Designing a minibinder for a PaaI family thioesterase

The target, a PaaI family thioesterase from Actinomycetes, has this sequence: MFPAPLRERGLVVSAWTPDPALAGPDGTVGRENVWAAMDCPGGWVGFTLTGMRQGSVTAALTTTVLAPVEAGAPHISYAWPLAVEGRKHTVGVALATSSGELCAVAEALWIEPREPSPHPLP

The starting binder, with three helices and 89 residues, reads: METFTFRNKPQFNYFKDYFLNGYMYRFFKAKSKKERKGVLKDFKKDYKKYRKKYRKRLDDDNSEEDLRFFDAVYFYMKQQMRDFIEYLN

Predicted starting complex, target first:
């Protein structure tokens, strides 16, 4: 179960079991890894649901952590569009354990480039 | 309950655009398991090159913090790509 849009709901759902090597002293993943997990699904919403152009970047991502994210435990992320205004795509992201306990929520602003970006290949 | 905000910096645009968005886009647009394996292989190889180049360009400001963030996104995307390919069995 990987990034797949739920067409009727405008939702991208993806599975994540944080690598045990990401564990800090208390068995949880650190802030940077929570950022990564809350950032990428917003791009997936943009590219698959809201027509966001290649080359878009996260301009801002605000995350509220509600519970620690345990390394090695299965999680599910949910991401959905909130608004599209010109080059700006606003998305919501939520991260929960596979049993449904909410760990984090976020809102992100993604911005399309003014010019088409080159393909990422060298 | 903790709230934190990441805000992009202009010096990130090429690096995020090149690695995060470009490889994410290629992976979604790939049409076969073989193509996705190729995207993952290229992603790992190119990240090594660009991380080395980026580190040489770091100034004294938030350089190590930026690199930690990019490493985290790289690791997350690599795991997502690997897991998806394995799920396709």
């Amino acid at each position: 179960m990987f990034p797949a849009p739920l067409r009727e709901r405008g939702l991208v759902v993806s599975a994540w079991t944080p690598d045990p090597a990401l564990a800090g002293p208390d068995g949880t993943v650190g802030r940077e890894n929570v950022w990564a997990a809350m950032d990428c699904p917003g791009g997936w919403v943009g590219f698959t649901l809201t027509g966001m152009r290649q080359g878009s970047v996260t301009a801002a991502l605000t995350t509220t952590v509600l519970a620690p994210v345990e390394a090695g435990a299965p999680h599910i992320s949910y991401a959905w569009p909130l608004a599209v205004e010109g080059r700006k795509h606003t998305v919501g992201v939520a991260l929960a354990t596979s049993s449904g306990e909410l760990c984090a929520v976020a809102e992100a602003l993604w911005i399309e480039p003014r010019e088409p970006s080159p393909h990422p290949l060298p | 309950m903790e709230t934190f905000t990441f805000r992009n910096k202009p010096q990130f645009n090429y690096f995020k655009d090149y690695f995060l968005n470009g490889y994410m886009y290629r992976f979604f647009k790939a049409k076969s398991k073989k193509e996705r394996k190729g995207v993952l292989k290229d992603f790992k190889k190119d990240y090594k090159k660009y991380r080395k180049k980026y580190r040489k360009r770091l100034d004294d400001d938030n350089s190590e913090e930026d690199l930690r963030f990019f490493d985290a996104v790289y690791f997350y995307m690599k795991q997502q790509m690997r897991d998806f390919i394995e799920y396709l069995n």

The site spans the target's helical stretch from Arg31 to Thr48, the loop and strands from Gln54 to Val65, and a proline-rich C-terminal tail. Nothing here was tested at the bench: all structures and binding outcomes are computed. Each candidate is made from the baseline, the best design so far, and every edit is to the binder.

1. Does Phe4Gly reduce predicted binding? Phe4, in the binder's opening loop, rests against target Arg31, Trp35, Thr63 and Val65, and shares a backbone hydrogen bond with Thr63. Yes, it reduces it. Gly4 only grazes Thr63, and binder Glu2 and Thr3 lose their hydrogen bonds to the same strand. Without a side chain to anchor it, the loop probably loosens.

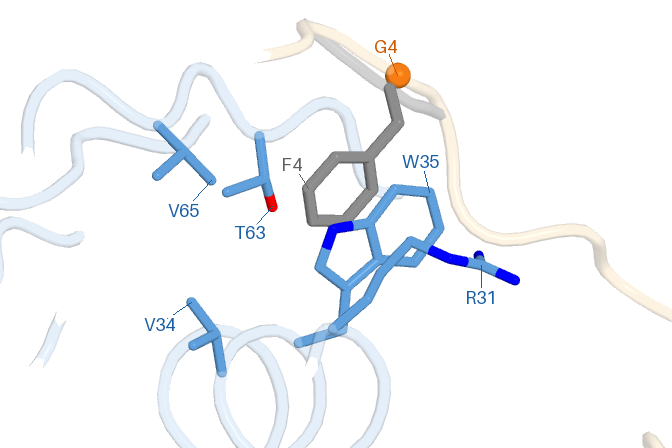
Phe4Gly beside target Arg31, Trp35, Thr63 and Val65, with the old side chain gray, the new one orange and target residues blue. These views use one predicted model apiece and draw its polar contacts as dashes; the text follows the consensus of the predictions, so the two can differ.

2. Following Tyr18Phe and Phe69Asp, how does the binder compare with the baseline? Tyr18 in helix 1 touches target Pro120, and Phe69 in helix 3 touches target Trp35. It is predicted to bind far worse, and cannot be placed reliably on the target. A carboxylate against a tryptophan ring is the likelier culprit, though neither edit is tried alone.

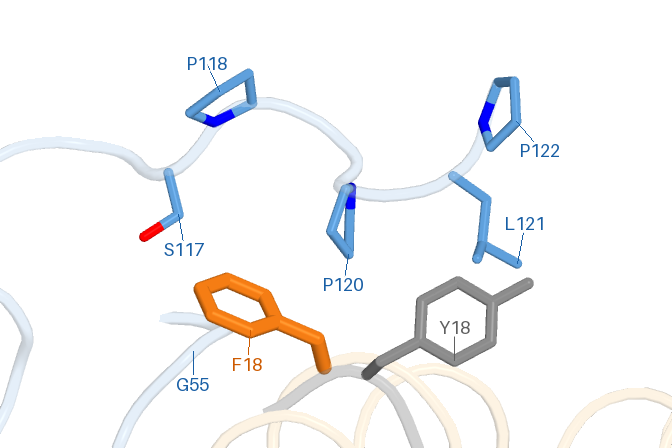
Tyr18Phe with target Pro118, Pro120, Leu121 and Pro122.

3. Is it correct to say that the candidate with Asp17Ser and Phe28Ser outperforms the baseline? In helix 1, Asp17 meets target Gly55, while Phe28 meets target Trp44 and Thr48. Correct; it is predicted to bind better, and both edits are kept. The serines still touch Gly55 and Trp44, respectively. Binder Asn21 now reaches target Trp110, Phe27 reaches Trp44, and Lys29 hydrogen-bonds to the backbone of target Phe47. Smaller side chains may let the helix settle more snugly.

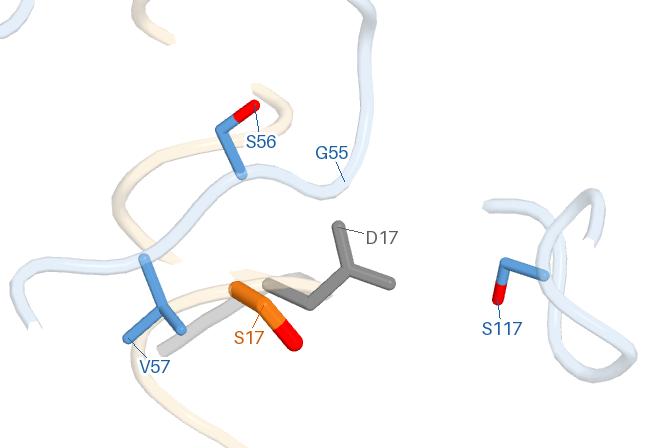
Asp17Ser with target Gly55, Ser56 and Val57.

4. True or false: a candidate with Phe6Leu, Asn21Asp, Ser28Gly and Tyr76Gln would outperform the baseline. Phe6 contacts target Trp35 and Leu61, Asn21 target Ser56 and Trp110, and Ser28 target Trp44. Tyr76 in helix 3 covers target Trp16, Ala36, Ala37 and Cys40. False; predicted binding is far worse, with no dependable arrangement of the complex. Losing Tyr76's broad ring could be costly, but so could the other edits.

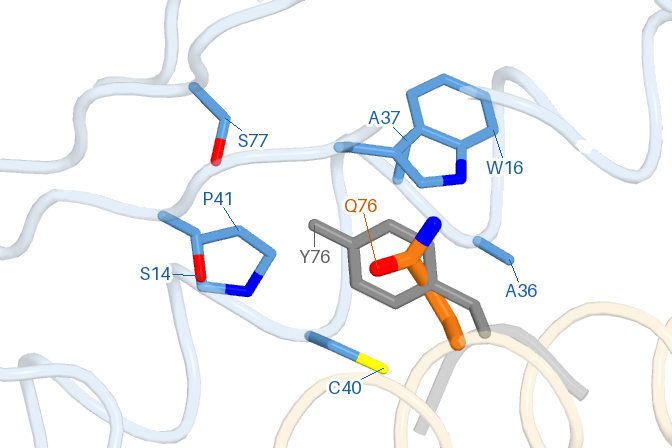
Tyr76Gln among target Trp16, Ala36, Ala37 and Cys40.

5. Does Phe4Ile compromise predicted binding? In this baseline, Phe4 leans on target Arg31 and keeps its backbone bond to Thr63. No, it is an improvement, and Ile4 is carried forward. It retains those contacts and nestles against target Val34, Trp35, Thr63 and Val65, although binder residues 3, 5 and 6 lose hydrogen bonds. A branched hydrocarbon seems to fill this mostly nonpolar hollow better than a flat ring or glycine.

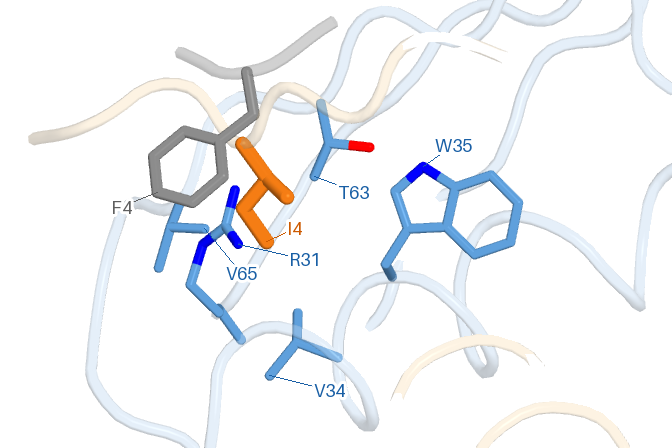
Phe4Ile with target Arg31, Val34, Trp35, Thr63 and Val65.

6. Do Lys16Pro and Lys49Arg reduce predicted binding? Lys16 in helix 1 forms a salt bridge with target Asp39 and touches Val57, whereas Lys49 in helix 2 has no lasting target contact. Yes, they reduce it. Neither new residue holds on to the target, and binder Ile4 loses much of its packing. Proline probably matters more, since it removes the charge pair and tends to distort helices.

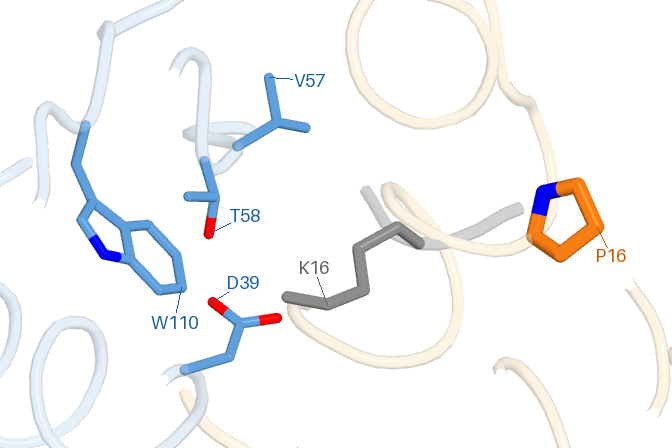
Lys16Pro with target Asp39, Val57, Thr58 and Trp110.

7. Following Lys16Tyr, Asn21Gln, Arg68Tyr and Phe69Tyr, how does the binder compare? Lys16 and Arg68 form salt bridges with target Asp39 and Glu32, respectively. Asn21 contacts target Ser56 and Trp110, and Phe69 target Glu32 and Trp35. It is predicted to bind far worse. Tyr16 hydrogen-bonds to Asp39, Gln21 loses the hydrogen bond to Ser56, Tyr68 only brushes Glu32, and Tyr69 keeps the old contacts. Giving up both salt bridges is a plausible cause.

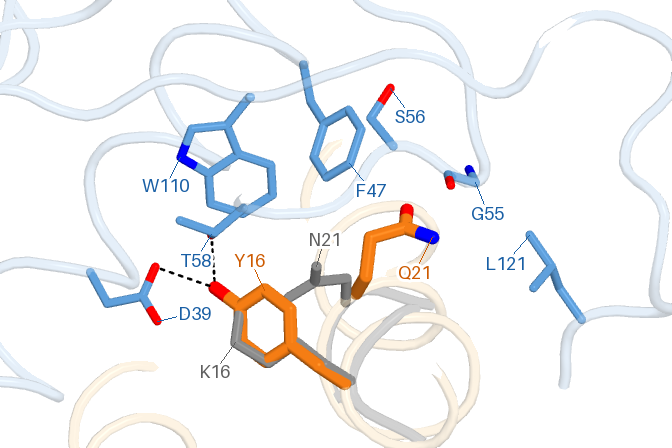
Lys16Tyr and Asn21Gln with target Asp39, Phe47, Ser56 and Trp110.

8. Is it correct to say that Phe6Lys outperforms the baseline? Phe6, in the opening loop, lies against target Trp35. Incorrect; it is predicted to underperform. Lys6 still touches Trp35 and adds a backbone bond to target Leu61, but binder Ile4 slips from target Val34, Thr63 and Val65. A flexible, charged chain may brace the loop less well than a ring.

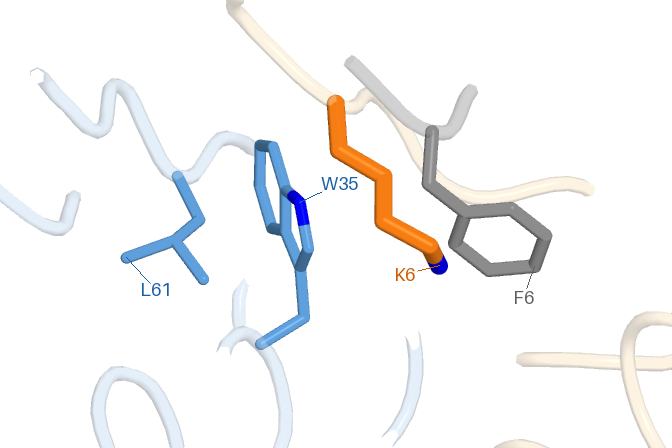
Phe6Lys beside target Trp35 and Leu61.

9. True or false: Phe84Tyr would outperform the baseline. Phe84, late in helix 3, sits against target Met1, Phe2 and Pro3. False; it is expected to bind worse. Tyr84 makes no persistent target contact, and binder Ile4 loses target Thr63 and Val65. The added hydroxyl may suit that greasy N-terminal patch poorly.

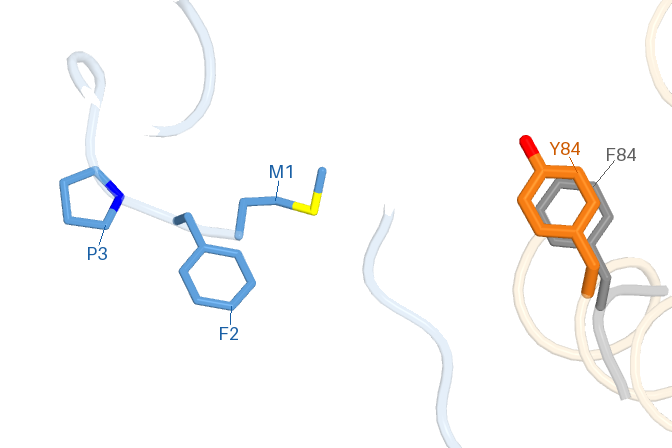
Phe84Tyr with target Met1, Phe2 and Pro3.

10. Do Met1Gln, Tyr18Arg, Asp46Tyr and Phe84Tyr compromise predicted binding? Met1 touches target Thr64 and Leu66, Tyr18 skims target Leu121, Asp46 in helix 2 stays clear of the target, and Phe84 meets its N-terminus. No, they improve it, and this candidate becomes the baseline. Gln1 keeps the old contacts, and Tyr84 again disengages. Arg18 lies along target Pro118 and Leu121 and hydrogen-bonds to the backbone at His119 and Leu121, while binder Tyr46 and Tyr23 meet target Pro122. Gripping the tail probably explains the gain, especially as Phe84Tyr alone was unfavorable.

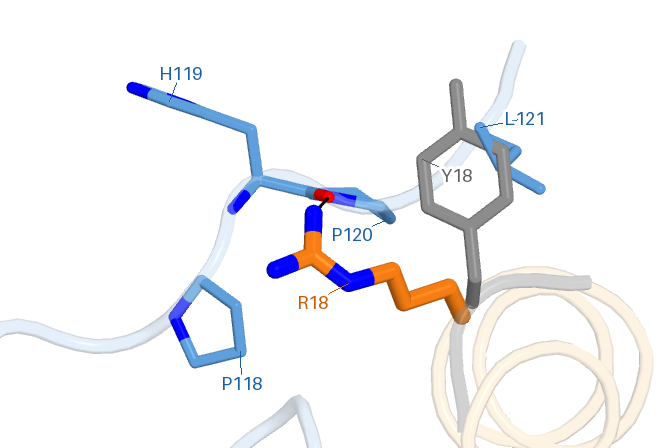
Tyr18Arg with target Pro118, His119, Pro120 and Leu121.

11. Does Phe6Trp reduce predicted binding? Phe6 still rests on target Trp35. No, binding holds about level, and the baseline keeps Phe6. Trp6 leaves Trp35 for target Thr58, Ala60 and Leu61, with a backbone bond to Ala59. The new contacts appear to offset the lost one.

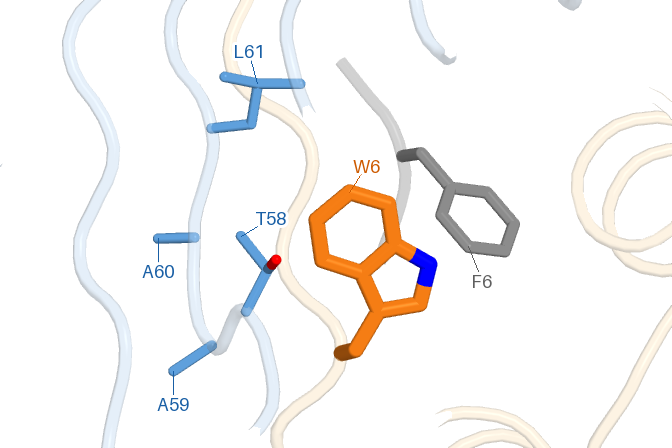
Phe6Trp with target Thr58, Ala59, Ala60 and Leu61, the old binder overlaid on the new pose.

12. Following Tyr50Trp and Arg68Lys, how does the binder compare? Tyr50 in helix 2 supports target Leu121 and Pro122, and Arg68 pairs with target Glu32. It is predicted to bind far worse. Trp50 loses the tail, and Lys68 touches Glu32 without a salt bridge. Both edits preserve general chemistry, so shape and reach may matter at one or both positions.

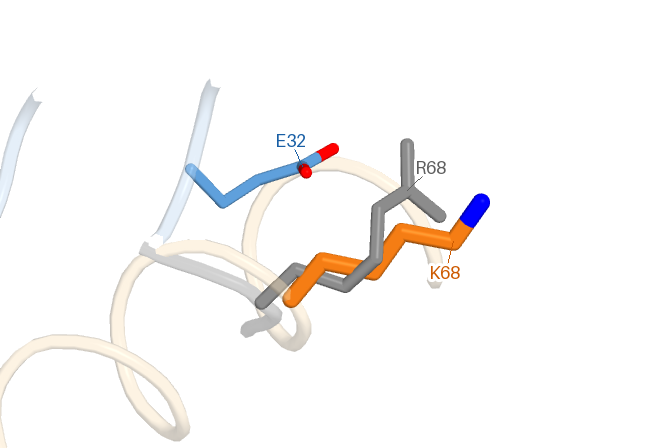
Arg68Lys beside target Glu32.

13. Is it correct to say that the candidate with Tyr25Ser and Tyr46Phe outperforms the baseline? Tyr25 in helix 1 lies against target Phe47 and Gln54, and Tyr46 against target Pro122. Incorrect; its predicted binding is far worse. Neither replacement stays in contact, and the binder shifts on the target. Serine is probably too short to replace the ring, though losing Tyr46's hydroxyl may contribute.

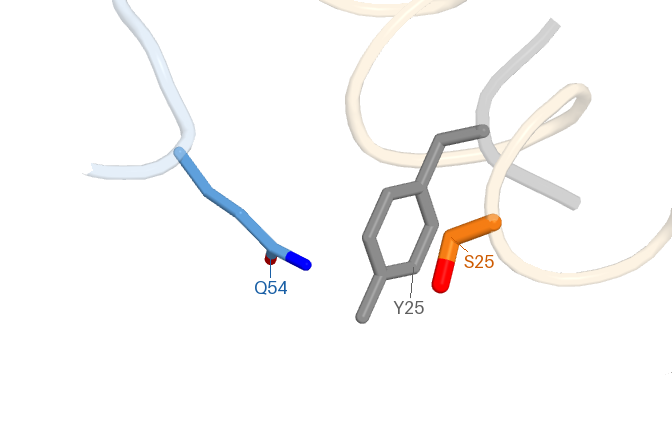
Tyr25Ser near target Gln54, the old binder overlaid on the new pose.

14. True or false: a candidate with Phe6Tyr and Ala72Asn would outperform the baseline. Phe6 touches target Trp35, and Ala72 in helix 3 sits against target Glu32 and Asn33. False; it is predicted to fall far short. Tyr6 trades Trp35 for a backbone bond to target Leu61. Asn72 touches target Leu22 and hydrogen-bonds to Asn33 but leaves Glu32, and the binder loses contacts with target Leu121. Extra bulk at 72 may nudge the binder out of place.

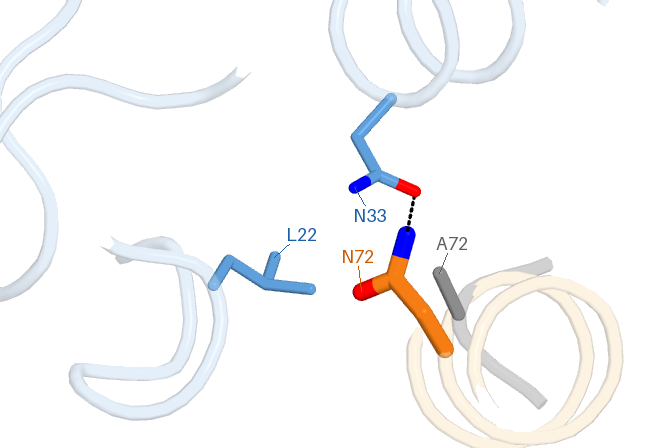
Ala72Asn with target Leu22 and Asn33, the old binder overlaid on the new pose.

15. Do Asn13Trp and Tyr23Trp compromise predicted binding? In helix 1, Asn13 lightly touches target Val57 and Thr58, while Tyr23 rests on target Pro122 and hydrogen-bonds to its backbone. Yes, severely. Trp13 meets Val57, but binder Lys16 loses that contact. Trp23 lets go of the tail, and Arg18 loses its backbone bond to target Leu121. A weakened hold on the tail is a likely contributor.

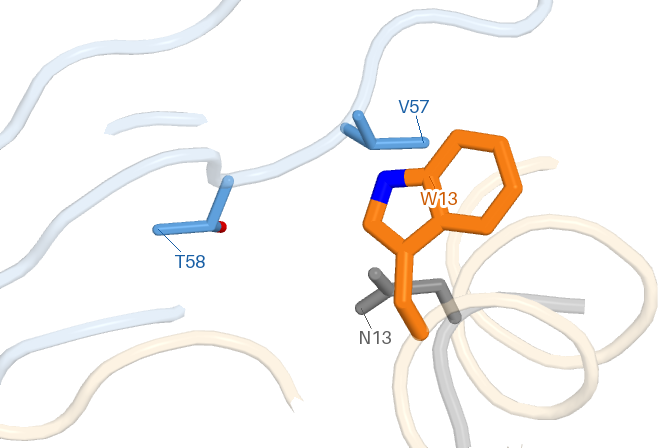
Asn13Trp beside target Val57 and Thr58.

16. Do Glu2Met, Phe6Val, Tyr14Met and Ala72Thr reduce predicted binding? Glu2 shares a backbone bond with target Val65, Phe6 touches target Trp35, Tyr14 grazes target Leu121, and Ala72 meets target Glu32 and Asn33. Yes, by a large margin. The binder shifts, Met2 moves to target Arg31, and Val6 and Met14 have no stable target contact. Thr72, like Asn72, bonds to Asn33 and leaves Glu32. Crowding there is again possible, but the edits cannot be separated.

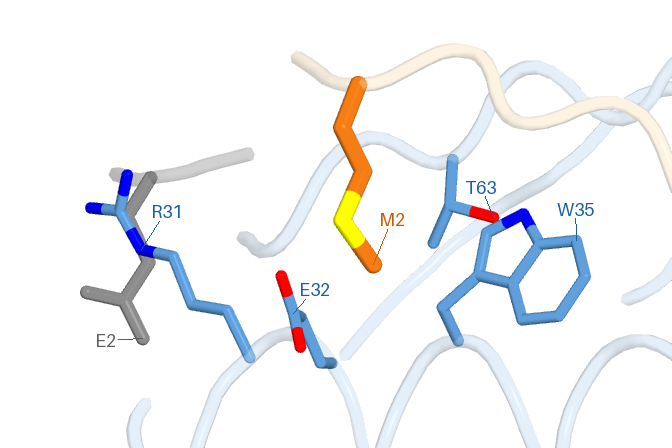
Glu2Met with target Arg31, Glu32, Trp35 and Thr63, the old binder overlaid on the new pose.

The best design overall is candidate 10, carrying Met1Gln, Phe4Ile, Asp17Ser, Tyr18Arg, Phe28Ser, Asp46Tyr and Phe84Tyr. It is predicted to bind far better than the start, with a confidently modelled interface: QETITFRNKPQFNYFKSRFLNGYMYRFSKAKSKKERKGVLKDFKKYYKKYRKKYRKRLDDDNSEEDLRFFDAVYFYMKQQMRDYIEYLN

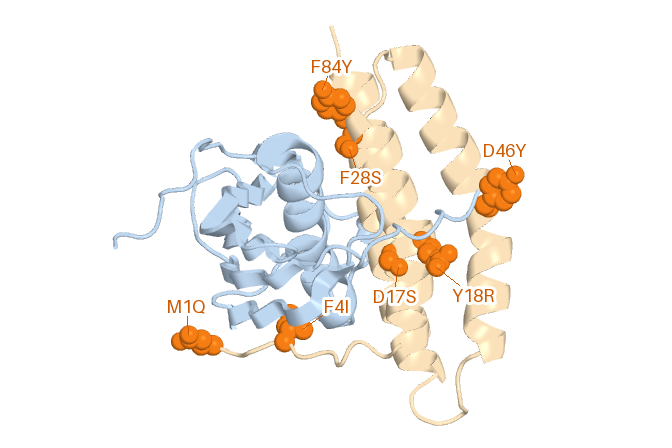
The final complex, with the target pale blue, the binder pale orange and side chains that differ from the start as orange spheres.

For this target, the predictions favor a branched hydrophobic residue at binder position 4, filling the hollow by target Val34, Trp35, Thr63 and Val65, and phenylalanine or tryptophan at 6. Those preferences rest on single edits; the others come from grouped edits and modelled contacts, so they are less certain.

Binder Lys16 and Arg68 supply positive partners for target Asp39 and Glu32. Serines suit 17 and 28, with Asn21 bonding to the target's Ser56 backbone and the nonpolar Met24 and aromatic Tyr25 against target Phe47. Helix 3 is best left with Phe69 on target Trp35, a small Ala72, and Tyr76 over target Trp16 and Cys40. The target's tail is held by Arg18, which bonds to its backbone, and by tyrosines at 23, 46 and 50.

The predictions argue against glycine at 4, lysine at 6, and tyrosine at 84 as a lone edit. More tentatively, they disfavor breaking the salt bridges, putting an acid at 69, enlarging 72, and replacing the tyrosines around the tail, even with other aromatics.